# Side-chain replacements in a minibinder against a restriction-modification specificity protein

The target was a bacterial protein containing a type I restriction-modification DNA specificity domain. Its binding site was a largely helical, hydrophobic surface bordered by polar and charged residues.

Target sequence: MGKWKECIIGDIGTVVGGATPSTKKIDNYENGTIAWITPKDLSNFSGRYISRGERNITETGLKSCSAQLMPKNSVLFTSRAPIGYVAIAENEVCTNQGFKSVVPNENTDFLFLYYLLKYNKENIENMGSGTTFKEVSGKTMREIVVKVPETIEEQHKIAEILGTIDDKIEENVKINKNLAA

Starting minibinder, of 68 residues: DDDDERFRRRRRYLRDRLELIINQMFGVFRSDDLSDETKDELLRALFEARQDVADELRRAEEEEEEDQ

Folding the sequences together gives this model.
């Protein structure tokens, strides 16, 4: 087994927040092709990869607010209402304010990062501020201490093992739907 | 209706159990205190537990479709 090191989330990726274009301007949303994810999109979500939200935004919408596009394989993490939904961007996406997502750097396997954030979900939630409606700030998210393998090769190995297990779960669900059809 | 909500709660419970098992496996990989032999034993046991929960989820989905 490889050695593990302590670091902060800010050492393994870039934390990115989100924004909401004004809902009073239909031009921000109508016929929108830019994926815009909200925590509601993840509330009954059973997969690992997400490609778009129920409602998406236009280029006008994106330019109207401080939302930032994140590349494919960024790991989305909800930072309030609730804290701790996790998903992988299947394509370029942005989010509303309910996220503090992590764009992995060159030394971080994105699938390992997905499982790392799932593992640390409760620790991250406990770092949130507030009593009834906890929220995790971008600063708090960046400063969260995690342990990661010293090498990306070990990250790849762990991600492959865990990913294969989840692939089998997802395959079994698809087989059952096909047989019922 | 009440049957639909019952199926949703059961599926969510089962998916939460699958997530717990994955997190337990991640914790085994991360452990400083366990020998490689103990890690292999725990990972094997966790894999089998995961298969049992995955089978239970598959059966729960079959029951839901029979009630539809």
């Amino acid at each position: 087994m490889g050695k593990w090191k302590e670091c902060i989330i800010g050492d393994i990726g870039t934390v990115v927040g989100g924004a909401t274009p004004s809902t009073k301007k239909i031009d921000n949303y109508e016929n929108g092709t830019i994926a815009w994810i909200t925590p509601k999109d993840l509330s009954n979500f059973s997969g690992r990869y997400i490609s778009r939200g129920e409602r998406n935004i236009t280029e006008t919408g994106l330019k109207s607010c401080s939302a930032q596009l994140m590349p494919k394989n960024s790991v989305l993490f909800t930072s309030r209402a609730p804290i701790g939904y996790v998903a992988i961007a299947e394509n370029e996406v942005c989010t509303n304010q309910g996220f503090k997502s992590v764009v992995p750097n060159e030394n971080t396997d994105f699938l390992f990062l997905y499982y790392l954030l799932k593992y640390n979900k409760e620790n991250i939630e406990n770092m949130g501020s507030g009593t009834t409606f906890k929220e995790v700030s971008g600063k708090t998210m960046r400063e969260i201490v995690v342990k990661v393998p010293e090498t990306i090769e070990e990250q790849h190995k762990i991600a492959e093992i865990l990913g294969t297990i989840d692939d089998k779960i997802e395959e079994n669900v698809k087989i059952n739907k096909n047989l019922a059809a | 209706d009440d049957d639909d909500e019952r199926f949703r709660r059961r599926r969510r419970y089962l998916r939460d159990r699958l997530e717990l098992i994955i997190n337990q496996m991640f914790g085994v990989f991360r452990s400083d205190d366990l020998s490689d032999e103990t890690k292999d034993e725990l990972l094997r046991a966790l894999f089998e537990a995961r298969q049992d929960v995955a089978d239970e989820l598959r059966r729960a989905e079959e029951e839901e479709e029979e009630d539809q």

All structures and binding outcomes described here came from computational prediction, not measurement.

The binder's first helix initially laid Ile22, Met25, Phe26 and Phe29 across a patch including target Trp4, Tyr115, Leu162 and Ile165. A loop passed target Lys147, and the second helix ran alongside target Ile165, Ile169 and Asn176. Each round modified the working design, the best obtained up to that point. Below, residues belong to the binder unless assigned to the target.

## 1. Leu18→Val + Glu65→Arg

Leu18→Val + Glu65→Arg ranked about level with the starting design and was not kept. The smaller valine still met target Ile169, and arginine, like glutamate, lay against target Ala180. Both contacts thus survived, despite a shorter side chain and a reversed charge.

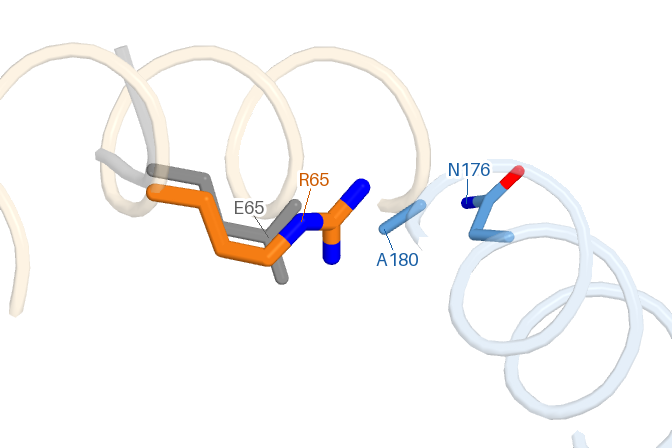
Glu65→Arg beside target Asn176 and Ala180, with the old side chain gray, the new one orange and target residues blue. Throughout, dashed lines are the polar contacts of just the one model drawn; only those that persist from model to model count as bonds in the text.

## 2. Arg30→Pro + Glu61→Leu

With Arg30→Pro + Glu61→Leu, the design was far less likely to bind, by the model. Arg30 had rested on target Trp4, Tyr119 and Lys147, while Glu61 had grazed target Asn176 and Val173. The variant could not be placed reliably, so no new contacts were available to explain the decline.

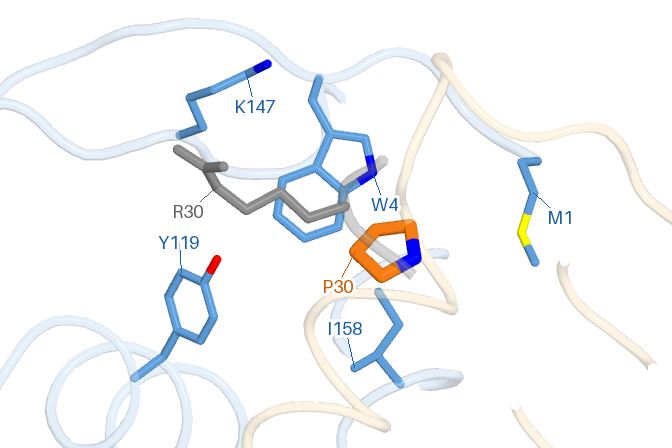
Arg30→Pro laid onto the earlier pose, near target Met1, Trp4, Tyr119, Lys147 and Ile158.

## 3. Arg12→Phe + Ile22→Pro

Arg12→Phe + Ile22→Pro left the ranking essentially unchanged, and the starting design stayed. Arg12 had been peripheral, whereas Ile22 had nestled among target Tyr115, Leu162 and Ile165. The binder now sat differently, with neither new residue in steady contact. Proline tends to disrupt helices, and the tie did not show that the original arrangement tolerated it.

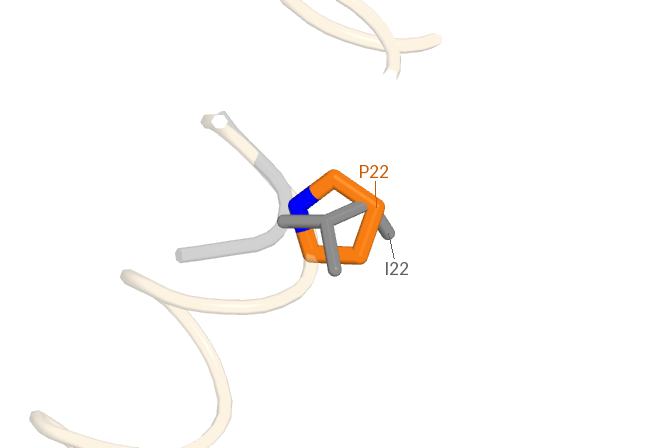
Ile22→Pro, with the old binder laid onto the new pose.

## 4. Leu18→Ala + Arg50→Met + Arg58→Asn

The combination Leu18→Ala + Arg50→Met + Arg58→Asn ranked far lower. Leu18 and Arg50 had both covered target Ile169, and Arg58 had reached target Asn176. Shortening all three may have removed too much packing, but no dependable complex was predicted against which to check this.

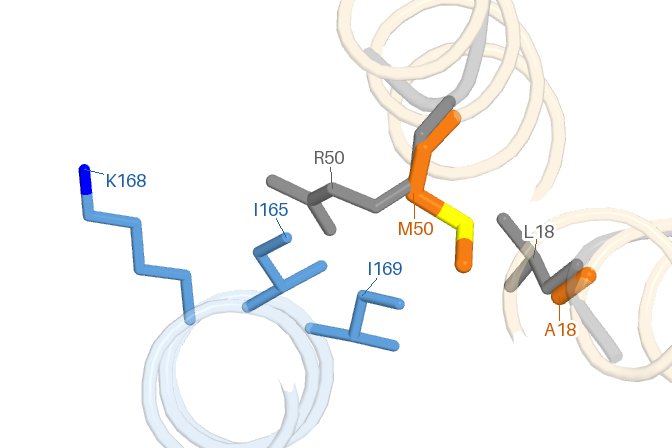
Arg50→Met and Leu18→Ala laid onto the earlier pose, beside target Ile165, Lys168 and Ile169.

## 5. Arg15→Tyr + Glu61→Leu

Arg15→Tyr + Glu61→Leu was superior by the score and became the working design. Leu61 settled against target Val173, which glutamate had only brushed, while position 15 traded its contact with target Ser46 for a glancing one with that valine. Pairing two hydrophobic side chains plausibly helped, although Leu61 had also been present in round 2 and could not be credited alone.

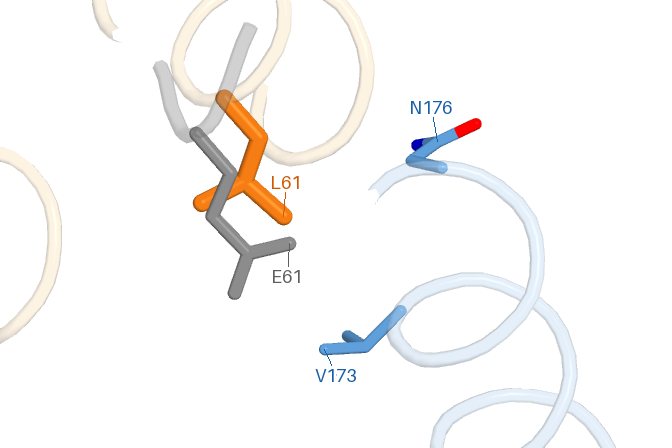
Glu61→Leu beside target Val173 and Asn176.

## 6. Gly27→Trp + Asp32→Trp

The model judged Gly27→Trp + Asp32→Trp much less likely to bind. The salt bridge from Asp32 to target Lys147 disappeared, and the binder shifted so that position 27, formerly just touching target Tyr119, met target Ile165. Trp32 found no stable partner. The original arrangement may have been unable to accommodate the added bulk.

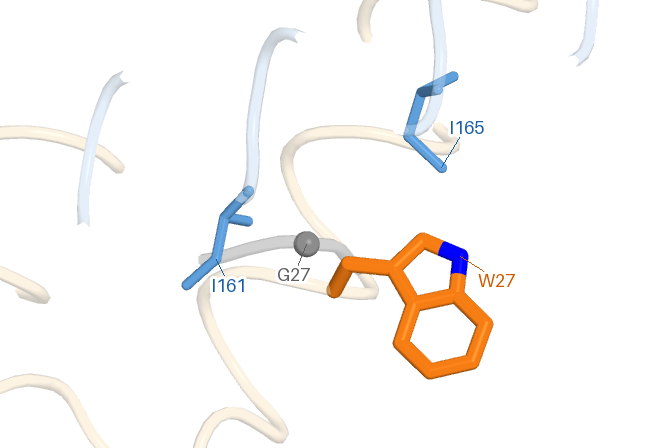
Gly27→Trp near target Ile161 and Ile165, with the old binder laid onto the new pose.

## 7. Arg30→Gln + Val53→Ile

Arg30→Gln + Val53→Ile was comparable by the score and was not adopted. Glutamine still touched target Trp4 and Lys147 without placing a positive charge beside the lysine. However, it lost target Tyr119, and Glu19 lost its salt bridge to target Lys121, so gains and losses may have cancelled. Position 53 remained outside the interface.

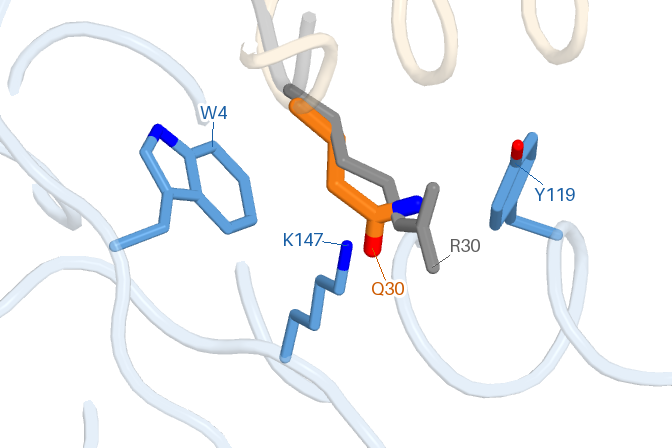
Arg30→Gln with target Trp4, Tyr119 and Lys147.

## 8. Leu43→Thr + Glu65→Asp

A lower rank followed Leu43→Thr + Glu65→Asp. Position 43 gave up a faint contact with target Met1, while Asp65 stayed against target Ala180. These small differences explained little, though both new residues favor helices less than their predecessors and might have destabilized the second helix.

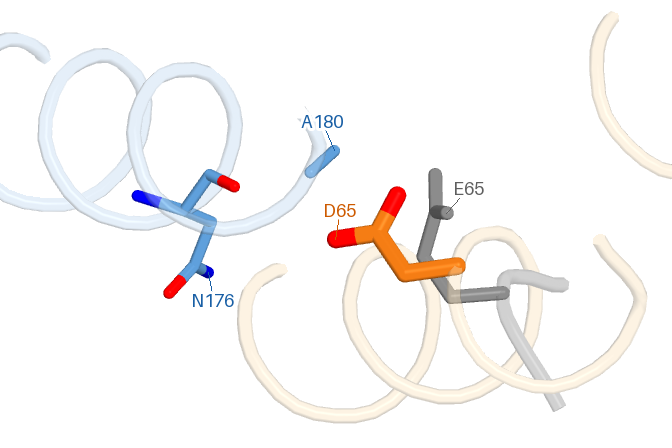
Glu65→Asp beside target Asn176 and Ala180.

## 9. Phe29→Met + Arg30→Lys + Arg50→Tyr

Phe29→Met + Arg30→Lys + Arg50→Tyr was greatly inferior by the score. Phe29 had fitted among target Met1, Ile158, Ile161 and Leu162, with a backbone hydrogen bond to target Trp4. The binder moved, leaving all three positions without steady contacts. Losing the aromatic ring was a plausible cause, but was not tested separately.

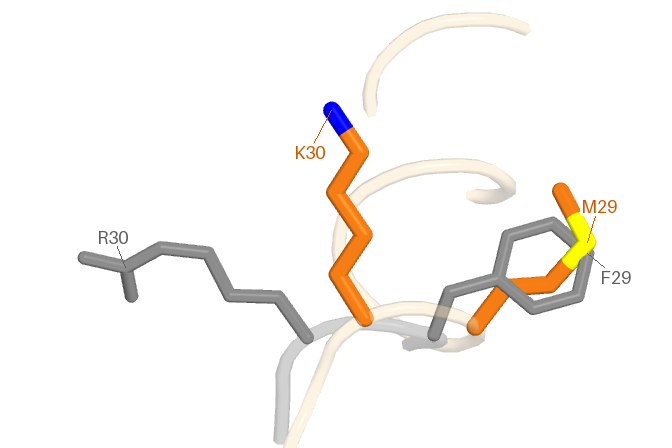
Phe29→Met and Arg30→Lys, with the old binder laid onto the new pose.

## 10. Phe26→Tyr + Arg30→Met

The variant carrying Phe26→Tyr + Arg30→Met ranked lower. Both positions kept their neighbors, with Tyr26 occupying the pocket formed by target Trp4, Phe112, Tyr115, Leu116, Tyr119 and Leu162. The contacts therefore gave no clear explanation, although burying a hydroxyl in such nonpolar surroundings could have been costly.

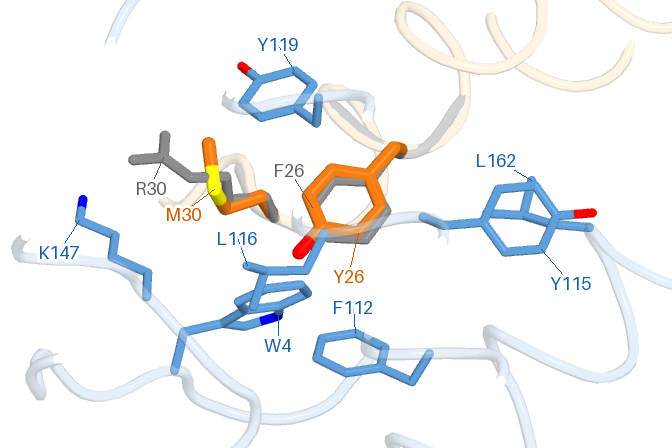
Phe26→Tyr and Arg30→Met among target Trp4, Phe112, Tyr115, Leu116, Tyr119, Lys147 and Leu162.

## 11. Tyr15→Trp + Arg30→Asp

Tyr15→Trp + Arg30→Asp made binding far less likely, by the model. Trp15 engaged target Ser46 and Val173, and Asp30 replaced a like-charge pairing with a salt bridge to target Lys147, while losing target Tyr119. These mostly attractive contacts did not account for the fall, a reminder that a new salt bridge need not improve a design.

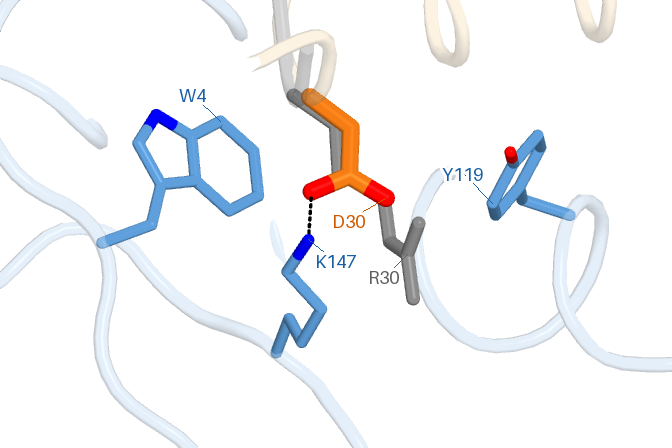
Arg30→Asp with target Trp4, Tyr119 and Lys147.

## 12. Arg30→Pro + Arg50→His

Arg30→Pro + Arg50→His ranked higher, and both replacements were carried forward. Pro30 retained only target Trp4, ending the like-charge pairing, and His50 preserved the packing against target Ile165 and Ile169. Phe26 gained target Ile158. Phe29 gained packing against target Trp4 but lost its backbone hydrogen bond there and its contact with target Leu162, while Asp32 lost its salt bridge.

Proline may have reshaped the loop and reseated both phenylalanines. Any benefit apparently depended on context, since this design differed from that of round 2 only by Tyr15 and His50.

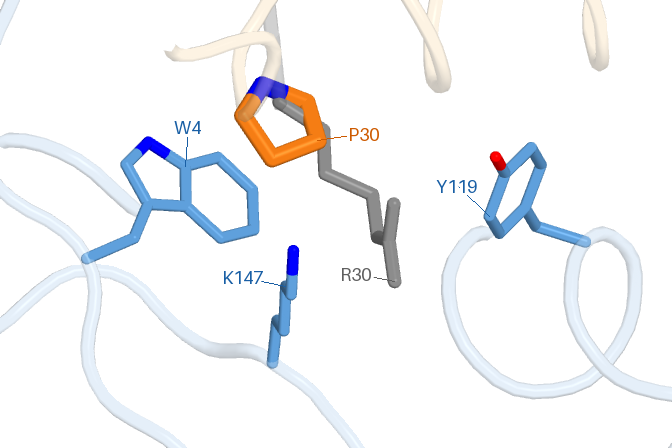
Arg30→Pro with target Trp4, Tyr119 and Lys147.

## 13. Lys39→Val + Arg58→Asn + Leu61→Ile

By the score, Lys39→Val + Arg58→Asn + Leu61→Ile was far inferior. Lys39 had leaned on target Met1 and Leu61 on target Val173, while Arg58 had skimmed target Asn176. The variant's placement was too uncertain to interpret, though two added β-branched residues may have strained the second helix.

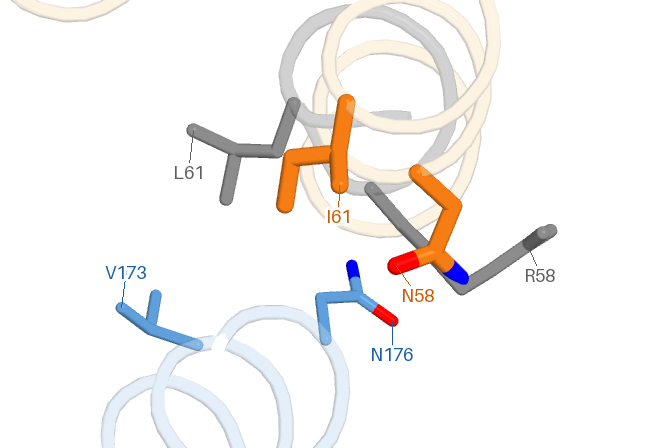
Arg58→Asn and Leu61→Ile laid onto the earlier pose, beside target Val173 and Asn176.

## 14. Tyr15→Phe + Phe29→Leu

Tyr15→Phe + Phe29→Leu ranked far below the working design. Position 15 moved from target Ser46, where tyrosine had by then settled, to target Val173. Leu29 held target Met1 and Ile158 but no longer reached target Trp4 or Ile161. Together with round 9, this suggested that position 29 needed a broad ring as well as hydrophobicity.

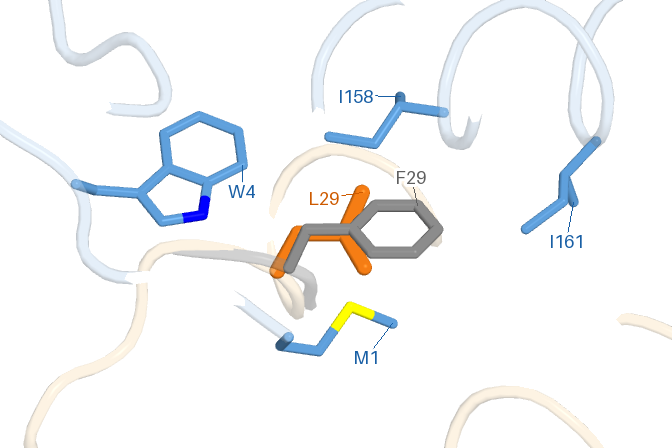
Phe29→Leu among target Met1, Trp4, Ile158 and Ile161.

## 15. Ile22→Tyr + Arg58→Gln

After Ile22→Tyr + Arg58→Gln, the model rated binding much less likely. Tyr22 formed hydrogen bonds to target Asp166 but left target Tyr115 and Leu162, and Phe26 also lost that leucine. Gln58 made only marginal contacts. The new polar bonds seemingly did not compensate for disturbed hydrophobic packing.

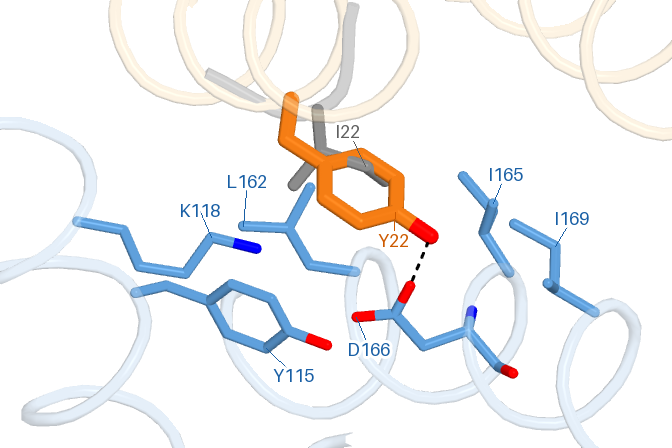
Ile22→Tyr among target Tyr115, Lys118, Leu162, Ile165, Asp166 and Ile169.

## 16. Leu18→Phe + Pro30→Glu

Leu18→Phe + Pro30→Glu proved inferior by the score. Phe18 stayed on target Ile169, while Glu30 added contact with target Lys147 and a hydrogen bond to target Tyr119. Phe29 recovered the interactions lost in round 12, but Phe26 parted from target Ile158 and Leu61 from target Val173. Those hydrophobic losses may have outweighed the gains.

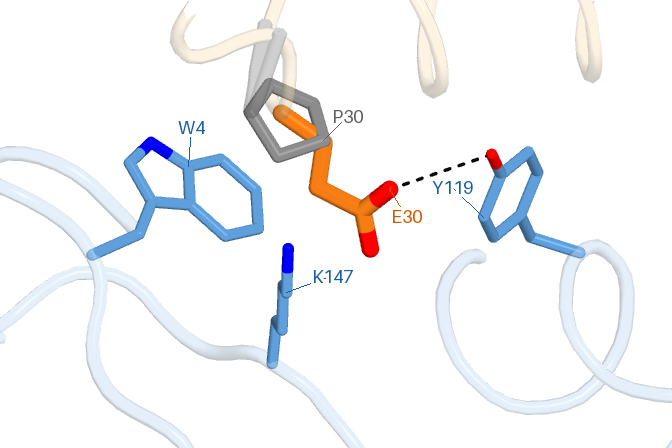
Pro30→Glu with target Trp4, Tyr119 and Lys147.

## 17. Arg58→Asn + Glu62→Arg + Glu65→Ala

Arg58→Asn + Glu62→Arg + Glu65→Ala was more likely to bind, by the model, and became the working design. Where arginine had only skimmed target Asn176, Asn58 hydrogen-bonded to it and lay against target Asn172. Position 62 remained marginal, and Ala65 kept target Ala180. The short amide appeared to suit this polar patch, but it had also featured in rounds 4 and 13, so the accompanying changes evidently mattered.

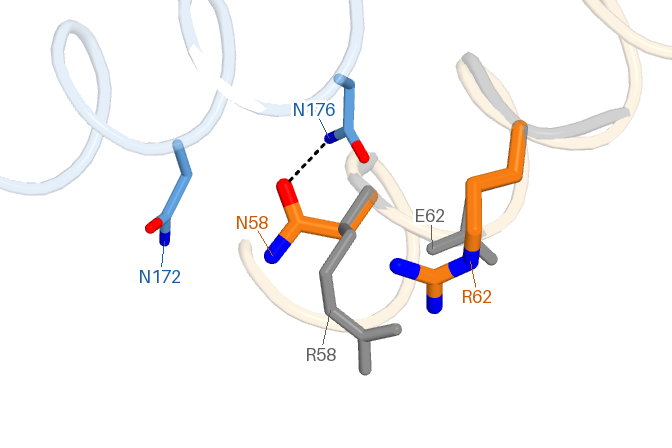
Arg58→Asn and Glu62→Arg beside target Asn172 and Asn176.

## 18. Glu19→Met + Met25→Phe + Gly27→Tyr

Glu19→Met + Met25→Phe + Gly27→Tyr ranked much lower and was discarded. Glu19 had formed a salt bridge with target Lys121, Met25 had covered target Leu162 and Ile165, and Gly27 had lain near target Tyr119. Lost charge pairing or crowding could have contributed, but no reliable structure emerged to distinguish them.

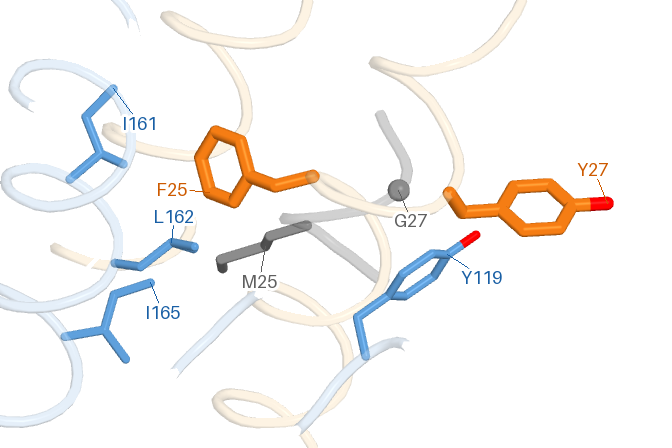
Met25→Phe and Gly27→Tyr laid onto the earlier pose, near target Tyr119, Ile161, Leu162 and Ile165.

## The resulting design and the target's preferences

The best design came from round 17 and ranked far higher than the start. It carried Arg15→Tyr + Arg30→Pro + Arg50→His + Arg58→Asn + Glu61→Leu + Glu62→Arg + Glu65→Ala.

Final sequence: DDDDERFRRRRRYLYDRLELIINQMFGVFPSDDLSDETKDELLRALFEAHQDVADELNRALREEAEDQ

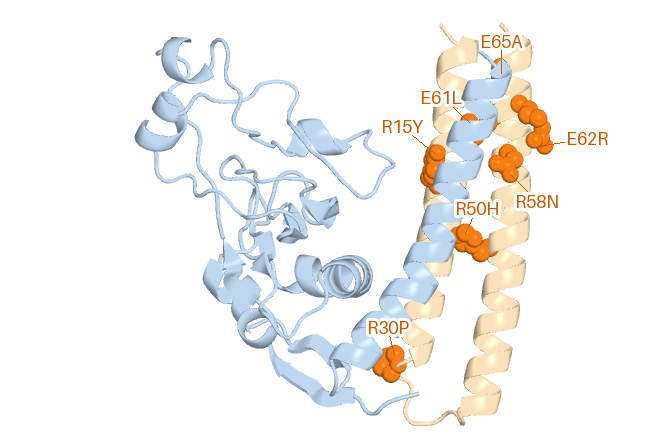
The final complex, with the target pale blue, the binder pale orange and side chains differing from the start as orange spheres.

The final interface was confidently modelled, although replacements always came in groups, so individual preferences remained inferences. The predictions favored a hydrophobic face on the first helix: phenylalanine at 26 in the target's aromatic pocket, phenylalanine at 29 against target Trp4 and Ile161, and nonaromatic Leu18, Ile22 and Met25 along target Leu162, Ile165 and Ile169. At the rim, acidic Glu19 paired with target Lys121 and Tyr15 met target Ser46.

Beyond that helix, they favored Pro30 on target Trp4 in combination with His50, which joined Phe47 over target Ile165. Farther along, the preferred design matched polarity locally, with an amide at 58 for target Asn176, leucine at 61 for target Val173 and alanine at 65 for target Ala180.

The predictions disfavored combinations that removed the ring at 29, added a hydroxyl at 26, put aromatic bulk at 22, 25 or 27, or placed an acid at 30. Preserving the hydrophobic core was generally a better guide to predicted binding than adding polar bonds around it.